The starting design is a 63-residue minibinder, set against a CDI immunity protein domain-containing protein from Bacillota. Proteins of this family protect bacteria from the toxins that neighboring cells deliver in contact-dependent growth inhibition.

Target sequence: MALNEKNYELVNEFMEQVCRLASLNSPRLFIDALKGFTLDKGIGGDGWWVTTEFFEAATMTESDIEYLGGRKFDGVVFDEAFNMSEPPTTLLSYQEFYDVLCEYVEKAIKDKDASFQDEAREYLHLFKGNHNLN
Starting design: PEKYRFEGYDLIVDPEKKTVIINGVEFSYDFVDGDLILMRVDTKNRSVSLKEAILVFKEFLNQ

Predicted starting complex, target first:
Amino acid sequence: MALNEKNYELVNEFMEQVCRLASLNSPRLFIDALKGFTLDKGIGGDGWWVTTEFFEAATMTESDIEYLGGRKFDGVVFDEAFNMSEPPTTLLSYQEFYDVLCEYVEKAIKDKDASFQDEAREYLHLFKGNHNLN
Amino acid sequence: PEKYRFEGYDLIVDPEKKTVIINGVEFSYDFVDGDLILMRVDTKNRSVSLKEAILVFKEFLNQ
């Protein structure tokens, strides 16, 4: 059974938390999160129940491999905030992450002004280009 | 920035820049409705995980 075939719960929770940032009175943190993804910067929060880390298999240290239960991975790892004892099991390739991110971001920005939409889409396009995605 | 020792971690907190360095690993932070948000700044040094950093910094702030 594929590791993330039936477990989108953490992915959906993460995306909802990120997209909730777009509805704040000062939504700059939403744009900062999207920019961060283009730089492989994970994000998380107290009360989110999920954090993300971005990996390139070629640059993973021994500590990184141990964190993933002895494996190397190219993509985004979704970790439960209170799981102290087991390797995370919700892993998306960069293509899978991009597809879900686009779906959530477009819904989150549909009611925002054009300047905000353009900035968010610019970071989506940059993320796509950085990882040679479709 | 102010330096601290907390629960075996070295913390350097810069409230002006909203950054925390935990055992040499840099994160940016902010608050949403009083809840801590962290983003990794140092993508080359993962000796402190984002999960660990959130827990440590949250506990530090609540002392």

The binder lays its fifth strand along the target's Gly42 to Asp46. There the binder's Leu36, Leu38 and Arg40 make backbone-to-backbone hydrogen bonds with the target's Asp46, Gly44 and Gly42. Next to this strand, the binder's Met39 rests on the target's Ala33, Lys41 and Ile43. A loop then carries the binder's Arg46 to the target's Glu53, and a helix places Leu50, Lys51, Ile54 and Lys58 over the target's Gly42 to Asp46, Thr51 and Asp79 to Asn83. Every structure and every change in binding described here comes from a structure prediction model's own confidence in the interface, and nothing has been tested in the lab. Each variant below changes two residues of the baseline, which is the best design so far and, to begin with, the starting design.

Please excuse the basic question, but what do the substitutions Ile54→Gln and Lys58→Asn do to affinity for the target? Together they are predicted to reduce it greatly, so the baseline stays as it is. In the baseline, the binder's Ile54 lies against the target's Gly44, Gly45 and Asp46, while the binder's Lys58 forms a salt bridge with Asp46. With Gln54 and Asn58, the model no longer settles on a reliable arrangement, so there are no new contacts to compare. A likely reason is that the pair gives up both a nonpolar side chain and a positive charge, though the variant cannot say which matters more.

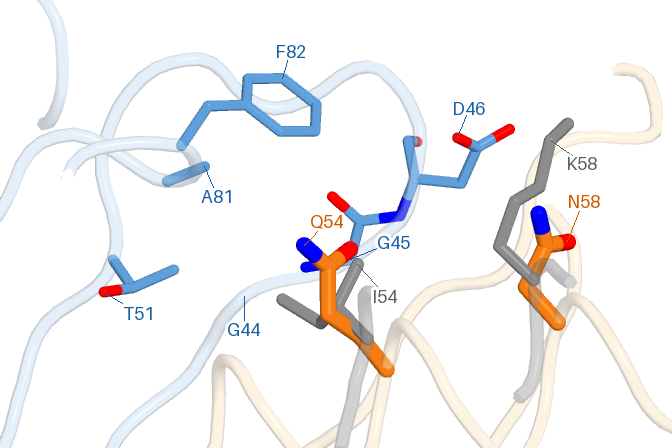
Close-up of Ile54→Gln and Lys58→Asn with the old side chains in gray, the new ones in orange and the target's residues, including Gly44, Gly45 and Asp46, in blue. Each close-up shows one of several predicted models, with close polar atoms joined by dashes; only those that persist from model to model count as bonds in the text.

I am working through a panel of designs and would really appreciate your view: do Ile37→Val and Arg46→His make the binder stick better to the target? Yes, binding is predicted to improve, and both substitutions pass into the baseline. Ile37 touches the target's Ile43 and Trp48; Val37 keeps Ile43 and trades Trp48 for Leu29. Arg46 has a salt bridge with the target's Glu53, a side-chain hydrogen bond to the backbone of Phe54, and contact with Phe55 and Asp64. His46 gives up the first two but lies against Glu53, Phe55 and Asp64. Elsewhere, the binder's Lys44 gains a salt bridge with the target's Glu56, and Leu50 now touches Glu53. These contacts do not plainly account for the gain, and the two substitutions are not separated.

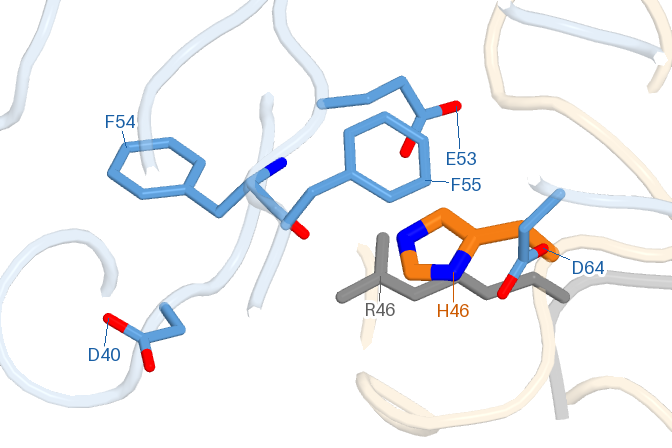
Close-up of Arg46→His beside the target's Glu53, Phe54, Phe55 and Asp64.

State how the Asp35→Arg and Val41→Glu substitutions alter the interaction between the binder and the target. The interaction is predicted to be enhanced, and both changes join the baseline. The binder's Asp35 sits close to the target's Asp46, negative beside negative. Arg35 forms a salt bridge with that same Asp46 and a side-chain hydrogen bond to its backbone. The binder's Val41 has only slight contact with the target's Lys41, whereas Glu41 lies against that lysine and forms a salt bridge with it. The probable reason is charge matching at both positions, with no way to tell how the benefit divides between them.

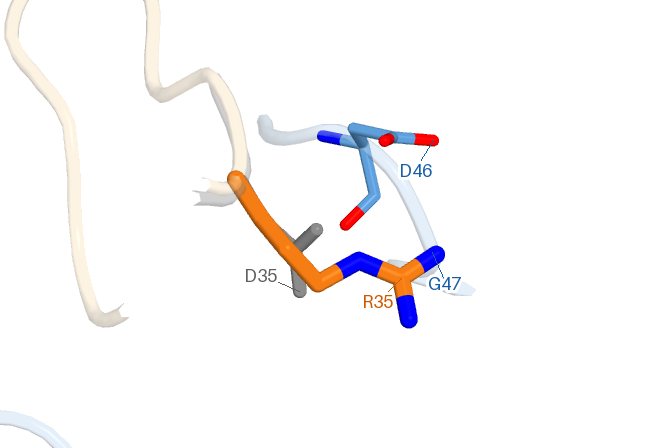
Close-up of Asp35→Arg beside the target's Asp46 and Gly47.

What happens to affinity for the target when the baseline takes on Arg40→Lys and Asn45→Phe? It is predicted to fall by a large margin, and the baseline is kept. The binder's Arg40 has a backbone-to-backbone hydrogen bond with the target's Gly42 and a salt bridge with Glu53. Its Asn45 only grazes Ser63 and Asp64. Once both are replaced, the model gives no dependable placement. Lysine keeps arginine's positive charge, so charge alone does not explain the drop, and the contacts offer no further answer.

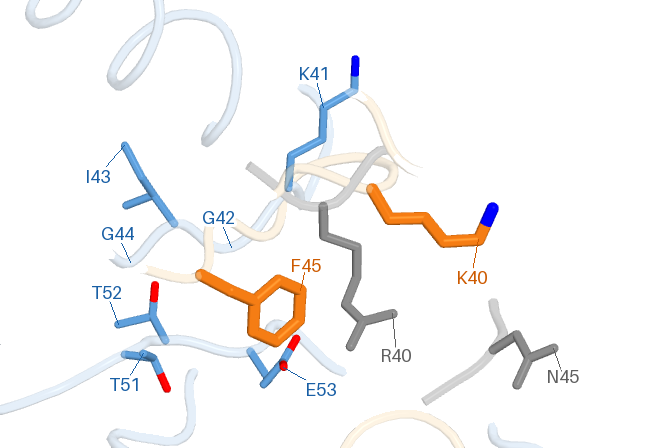
Close-up of Arg40→Lys and Asn45→Phe, with the variant laid onto the earlier design's pose, near the target's Gly42 and Glu53.

Would you expect Met39→Ala and His46→Arg to make the binder hold the target better? No, the prediction is that binding gets worse, and the baseline does not change. The binder's Met39 lies against the target's Ala33, Lys41 and Ile43, while Ala39 has only light contact with Gly42 and Ile43. His46 hydrogen-bonds to Glu53 and Asp64 through its side chain and to Asp64 through its backbone. Arg46, the starting residue brought back, has salt bridges with Glu53 and Asp64 and a side-chain hydrogen bond to the backbone of Phe54. Val37 also loses Leu29, and Ser49 loses Tyr67. Alanine's small size probably leaves the nonpolar contact at 39 underfilled, but the change at 46 may contribute.

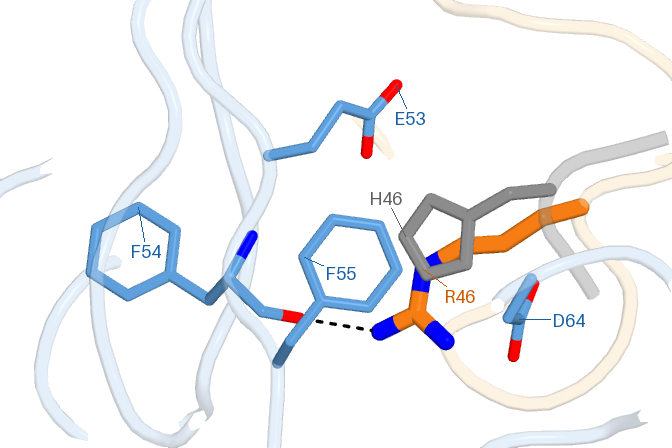
Close-up of His46→Arg beside the target's Glu53, Phe54, Phe55 and Asp64.

State how Met39→Leu together with Glu41→Lys alters the interaction with the target. It is predicted to be strongly diminished, so the baseline stands. Leu39 keeps the target's Ile43 and reaches Asp32, but loses the Ala33 and Lys41 that Met39 touches. Glu41 has a salt bridge with the target's Lys41; the binder's Lys41 has only faint contact with it. Placing a positive charge opposite a positive charge is a likely part of the problem, although the change at 39 comes with it.

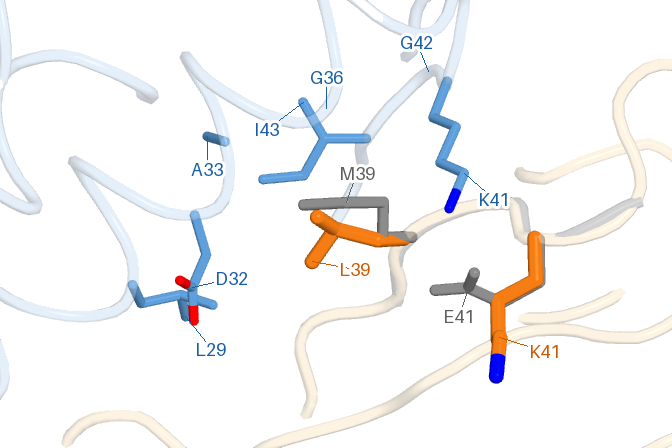
Close-up of Met39→Leu and Glu41→Lys beside the target's Asp32, Ala33, Lys41 and Ile43.

And what do Leu38→Ile and Arg40→Ser do to affinity for the target? They are predicted to reduce it, and the baseline carries on. Both backbone pairings survive, residue 38 with the target's Gly44 and residue 40 with Gly42. What goes is Arg40's salt bridge with Glu53, since serine is uncharged, and that is a plausible reason for the loss. There are also losses farther off: His46 drops its backbone hydrogen bond to Asp64, Ser49 its contact with Tyr67, and Leu50 its contact with Thr51. The part played by Ile38 remains unknown.

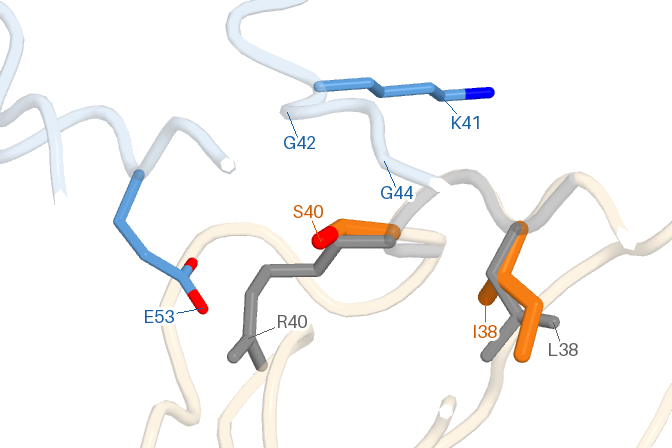
Close-up of Arg40→Ser and Leu38→Ile beside the target's Gly42, Gly44 and Glu53.

Continuing through the panel, do Leu38→Phe and Arg40→Glu make the binder stick better to the target? No, the predicted binding is worse, and the baseline remains. Phe38 keeps the backbone pairing with the target's Gly44. Glu40 keeps the one with Gly42, adds a side-chain hydrogen bond to that glycine's backbone, and touches Lys41. However, it now sits near the target's Glu53, where Arg40 has a salt bridge. Two negative charges in close company probably cost more than the new contacts return, though Phe38 may also count.

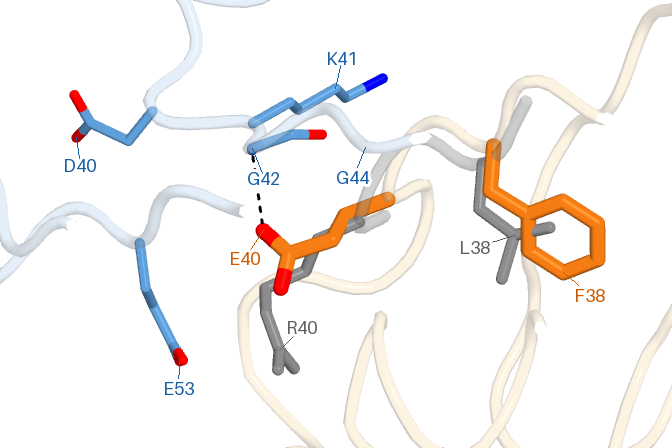
Close-up of Arg40→Glu and Leu38→Phe beside the target's Lys41, Gly42, Gly44 and Glu53.

State the effect of Leu36→Lys and Val37→Tyr on the interaction between binder and target. The model predicts a much weaker interaction, and the baseline is retained. On paper the new residues look busy. Lys36 keeps the backbone bond with the target's Asp46 and adds a salt bridge to it, while Tyr37 touches Leu21, Leu29, Ile43 and Trp48, where Val37 touches only Leu29 and Ile43. Arg35, though, loses its own salt bridge with Asp46, and Met39 trades Ala33 for Gly36. The contacts do not explain so large a drop.

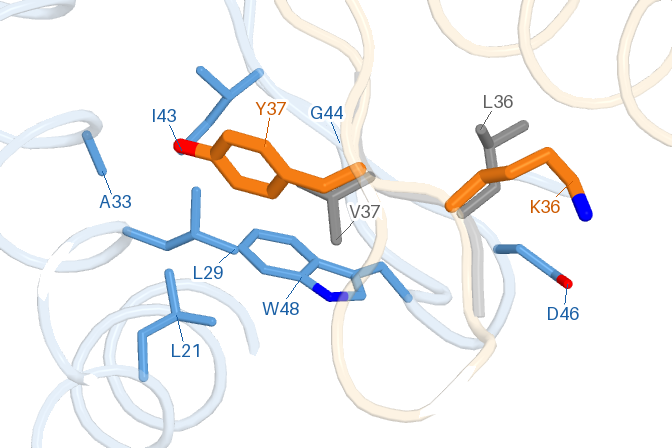
Close-up of Val37→Tyr and Leu36→Lys beside the target's Leu21, Leu29, Ile43, Asp46 and Trp48.

What do Asn45→His and Lys58→Tyr do to affinity for the target? The prediction is a reduction, and the baseline holds. Asn45 has little contact to lose, and His45 finds no lasting contact of its own. Tyr58 still rests against the target's Asp46, but it lacks the positive charge with which Lys58 forms a salt bridge there, which is a reasonable explanation for some of the loss. His46 also loses contact with Glu53 and its backbone hydrogen bond to Asp64.

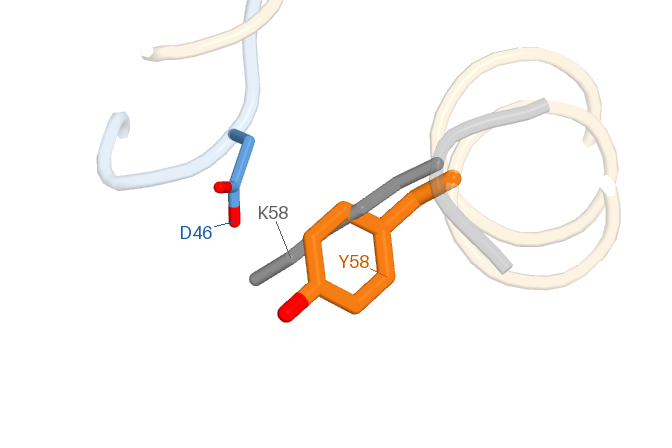
Close-up of Lys58→Tyr beside the target's Asp46.

Does the binder stick better to the target with Glu41→Tyr and Thr43→His? No, it is predicted to bind far worse, and the baseline is unchanged. Glu41 lies against the target's Lys41 and forms a salt bridge with it; Tyr41 scarcely meets that residue. Thr43 also touches Lys41, whereas His43 turns to Asp40. Met39 loses Lys41 too, gaining Asp32. Tyrosine carries no negative charge to pair with the lysine, which may be one reason, but the two substitutions cannot be told apart.

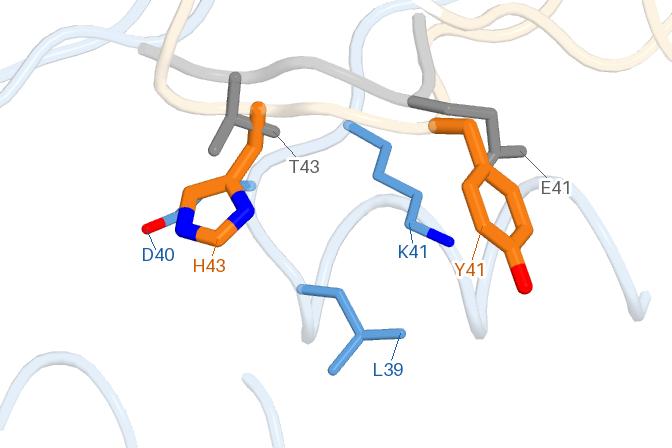
Close-up of Thr43→His and Glu41→Tyr beside the target's Leu39, Asp40 and Lys41.

State how Leu36→Arg and Lys51→Leu alter the interaction with the target. The interaction is predicted to be diminished, so the baseline goes forward as before. Arg36 gains a salt bridge with the target's Asp46, yet Arg35 and Lys58 both lose theirs with that residue. Leu51 touches Thr51, Asp79, Glu80, Ala81 and Met84, but gives up Lys51's salt bridge with Asp79 and its side-chain hydrogen bond to the backbone of Glu80. An uncharged side chain beside Asp79 is a probable weakness, with Arg36 as a second possible cause.

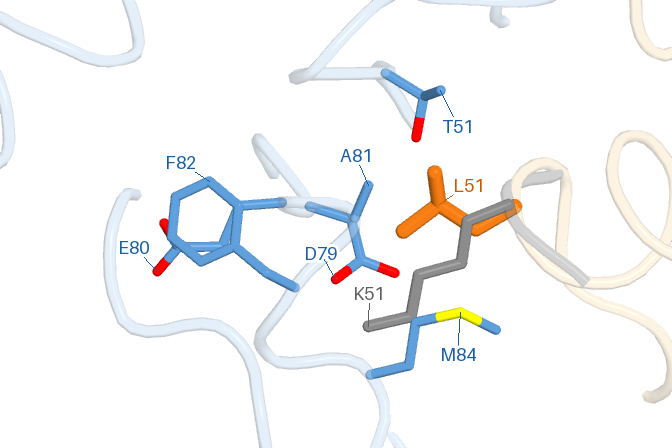
Close-up of Lys51→Leu beside the target's Thr51, Asp79, Glu80, Ala81 and Met84.

What do Arg40→Lys and Ile54→Arg do to affinity for the target? They are predicted to cut it sharply, and the baseline stays. Here Lys40 reproduces Arg40's listed contacts, the backbone bond with the target's Gly42 and the salt bridge with Glu53. Ile54 touches Gly44 and Gly45; Arg54 keeps Gly45, reaches Phe82 and forms a salt bridge with Asp46, while Arg35 loses its own. The contacts therefore point toward position 54, where a charged side chain perhaps suits the glycines less well than a nonpolar one, but this pair does not prove it.

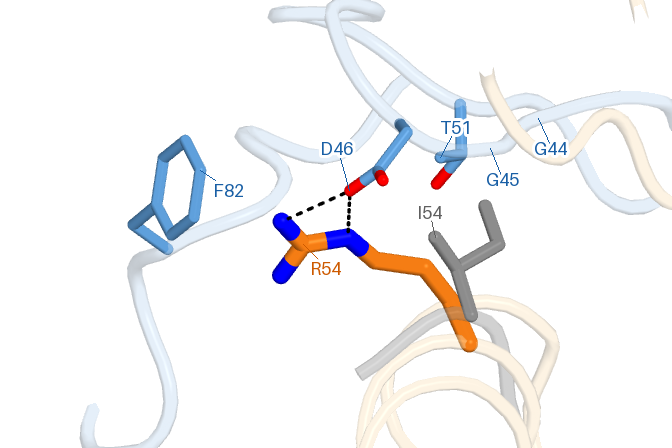
Close-up of Ile54→Arg beside the target's Gly44, Gly45, Asp46 and Phe82.

Would Thr43→Trp and His46→Glu improve the binder's grip on the target? No, the predicted result is far worse binding, and the baseline is kept. Trp43 leaves the target's Lys41 for Asp40. Glu46 still touches Phe55, but loses His46's hydrogen bonds and brings a negative charge close to Glu53 and Asp64. Repulsion between like charges is a likely contributor. Met39 also loses Ala33 and Lys41, and the effect of Trp43 is not isolated.

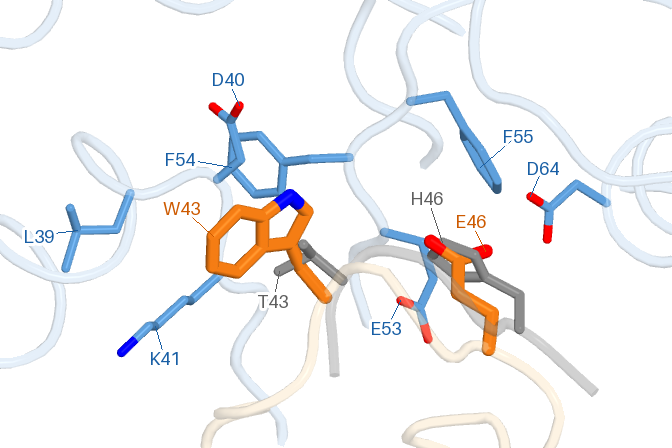
Close-up of His46→Glu and Thr43→Trp beside the target's Asp40, Lys41, Glu53, Phe55 and Asp64.

State how Leu36→Arg and Lys51→Arg change the interaction between the binder and the target. It is predicted to be weaker, and the baseline does not move. This is hard to read from the contacts. Arg36 keeps its backbone bond with the target's Asp46 and adds a salt bridge. Arg51 keeps the salt bridge with Asp79 and the side-chain hydrogen bond to the backbone of Glu80, extends another to the backbone of Asn83, and touches Met84. No listed contact accounts for the decline.

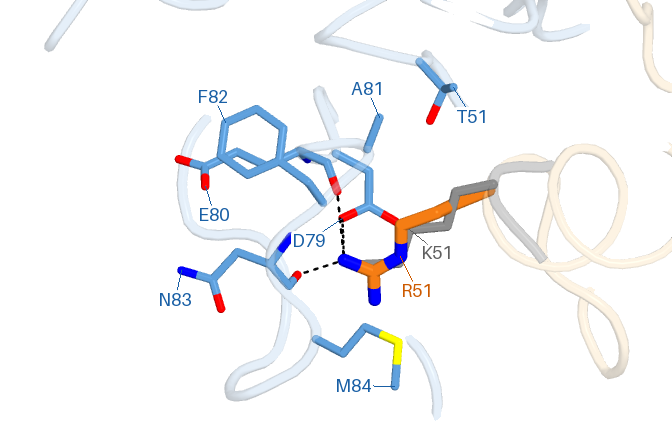
Close-up of Lys51→Arg beside the target's Asp79, Glu80, Ala81, Asn83 and Met84.

What do Arg40→Met and Lys44→Glu do to affinity for the target? The model expects a large reduction, and the baseline is retained. Met40 keeps the backbone pairing with the target's Gly42 and touches Glu53, but being uncharged it cannot form Arg40's salt bridge there, a likely part of the loss. Residue 44 has only marginal contact with Thr61 and Asp64 before and after. His46, Ser49 and Leu50 also lose contacts with Asp64, Tyr67 and Thr51 respectively.

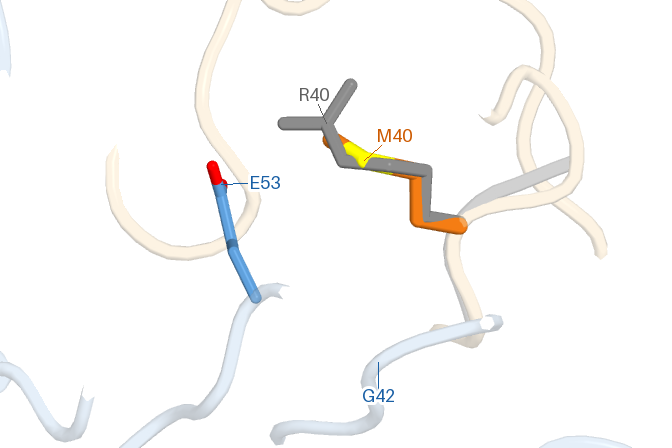
Close-up of Arg40→Met beside the target's Gly42 and Glu53.

Do Leu36→Arg and Glu41→Trp make the binder stick better to the target? No, binding is predicted to be far worse, and the baseline stays. Arg36 touches the target's Asp46 but loses the backbone bond with it, which passes to Val37. Trp41 takes up a backbone bond with Gly42 and loses Glu41's salt bridge with Lys41. Arg35 loses Asp46 altogether, and the binder's Asp30 lands near the target's Asp32. The backbone changes suggest that the strand has slipped along its partner, though which substitution causes this is unclear.

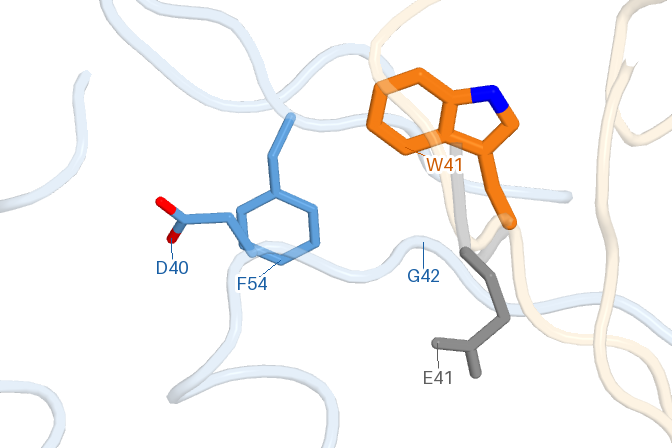
Close-up of Glu41→Trp, with the old binder laid onto the new pose, beside the target's Asp40, Gly42 and Phe54.

State how Ser47→Ala and Ile54→Ser alter the interaction with the target. The interaction is predicted to be greatly diminished, and the baseline is unchanged. Residue 47 has only a glancing contact with the target's Ser63 in either form. Ser54 keeps Gly45 and adds a side-chain hydrogen bond to its backbone, but loses Gly44. A small polar side chain probably replaces isoleucine's nonpolar surface poorly. Arg35 also loses its salt bridge with Asp46, and His46 loses contact with Glu53.

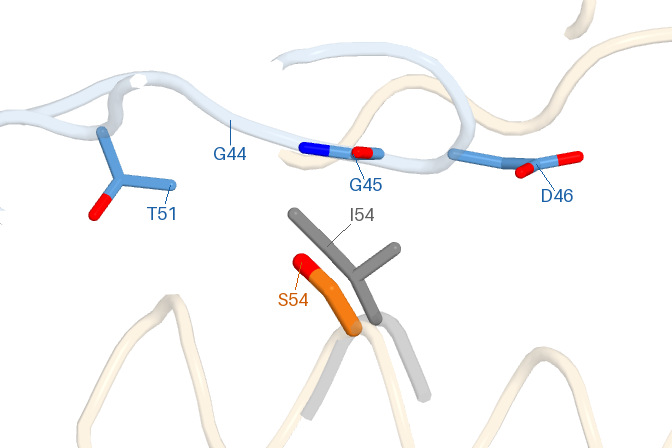
Close-up of Ile54→Ser beside the target's Gly44, Gly45, Asp46 and Thr51.

Which design, then, comes out best? It is the baseline carrying Asp35→Arg, Ile37→Val, Val41→Glu and Arg46→His, predicted to bind far better than the starting design.

Best design: PEKYRFEGYDLIVDPEKKTVIINGVEFSYDFVDGRLVLMREDTKNHSVSLKEAILVFKEFLNQ

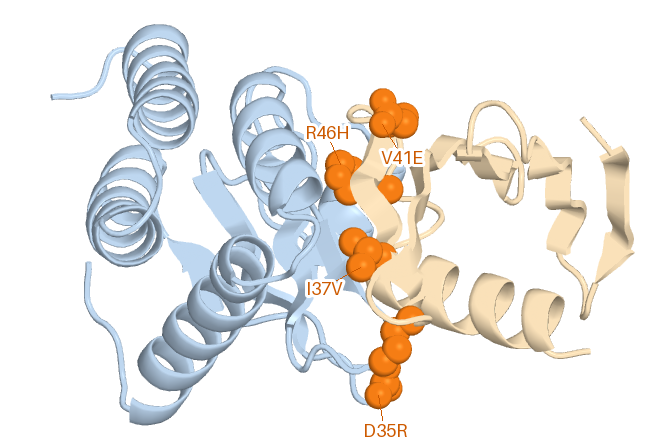
The whole final complex, with the target in pale blue, the binder in pale orange and the side chains that differ from the start as orange spheres.

What does this target want from a binder? The predictions favor a strand paired with Gly42 to Asp46 and side chains that answer the charges around it. Near the target's Asp46, they favor positive charge at binder positions 35 and 58. More is not better, however: every variant with lysine or arginine at 36 ranks lower, always alongside another change, so leucine is the safer choice there. Opposite the target's Lys41, glutamate at 41 is favored over lysine, tyrosine or tryptophan. Facing Glu53, arginine at 40 outranks every replacement tried, including lysine, though never in isolation.

At 39, methionine is favored over alanine and leucine, and at 54, isoleucine over glutamine, arginine and serine, which suggests a nonpolar side chain against the glycines. Valine suits 37 in the best design, while tyrosine appears only in a much weaker pair. Histidine at 46 is favored, and glutamate beside Glu53 and Asp64 looks like one to avoid. Lysine at 51 fits Asp79, though arginine's lower ranking there remains unexplained. Threonine at 43 outranks histidine and tryptophan, again only in pairs. The broadest caution is that an added salt bridge or a wider contact does not guarantee a better prediction, particularly when neighboring contacts are lost.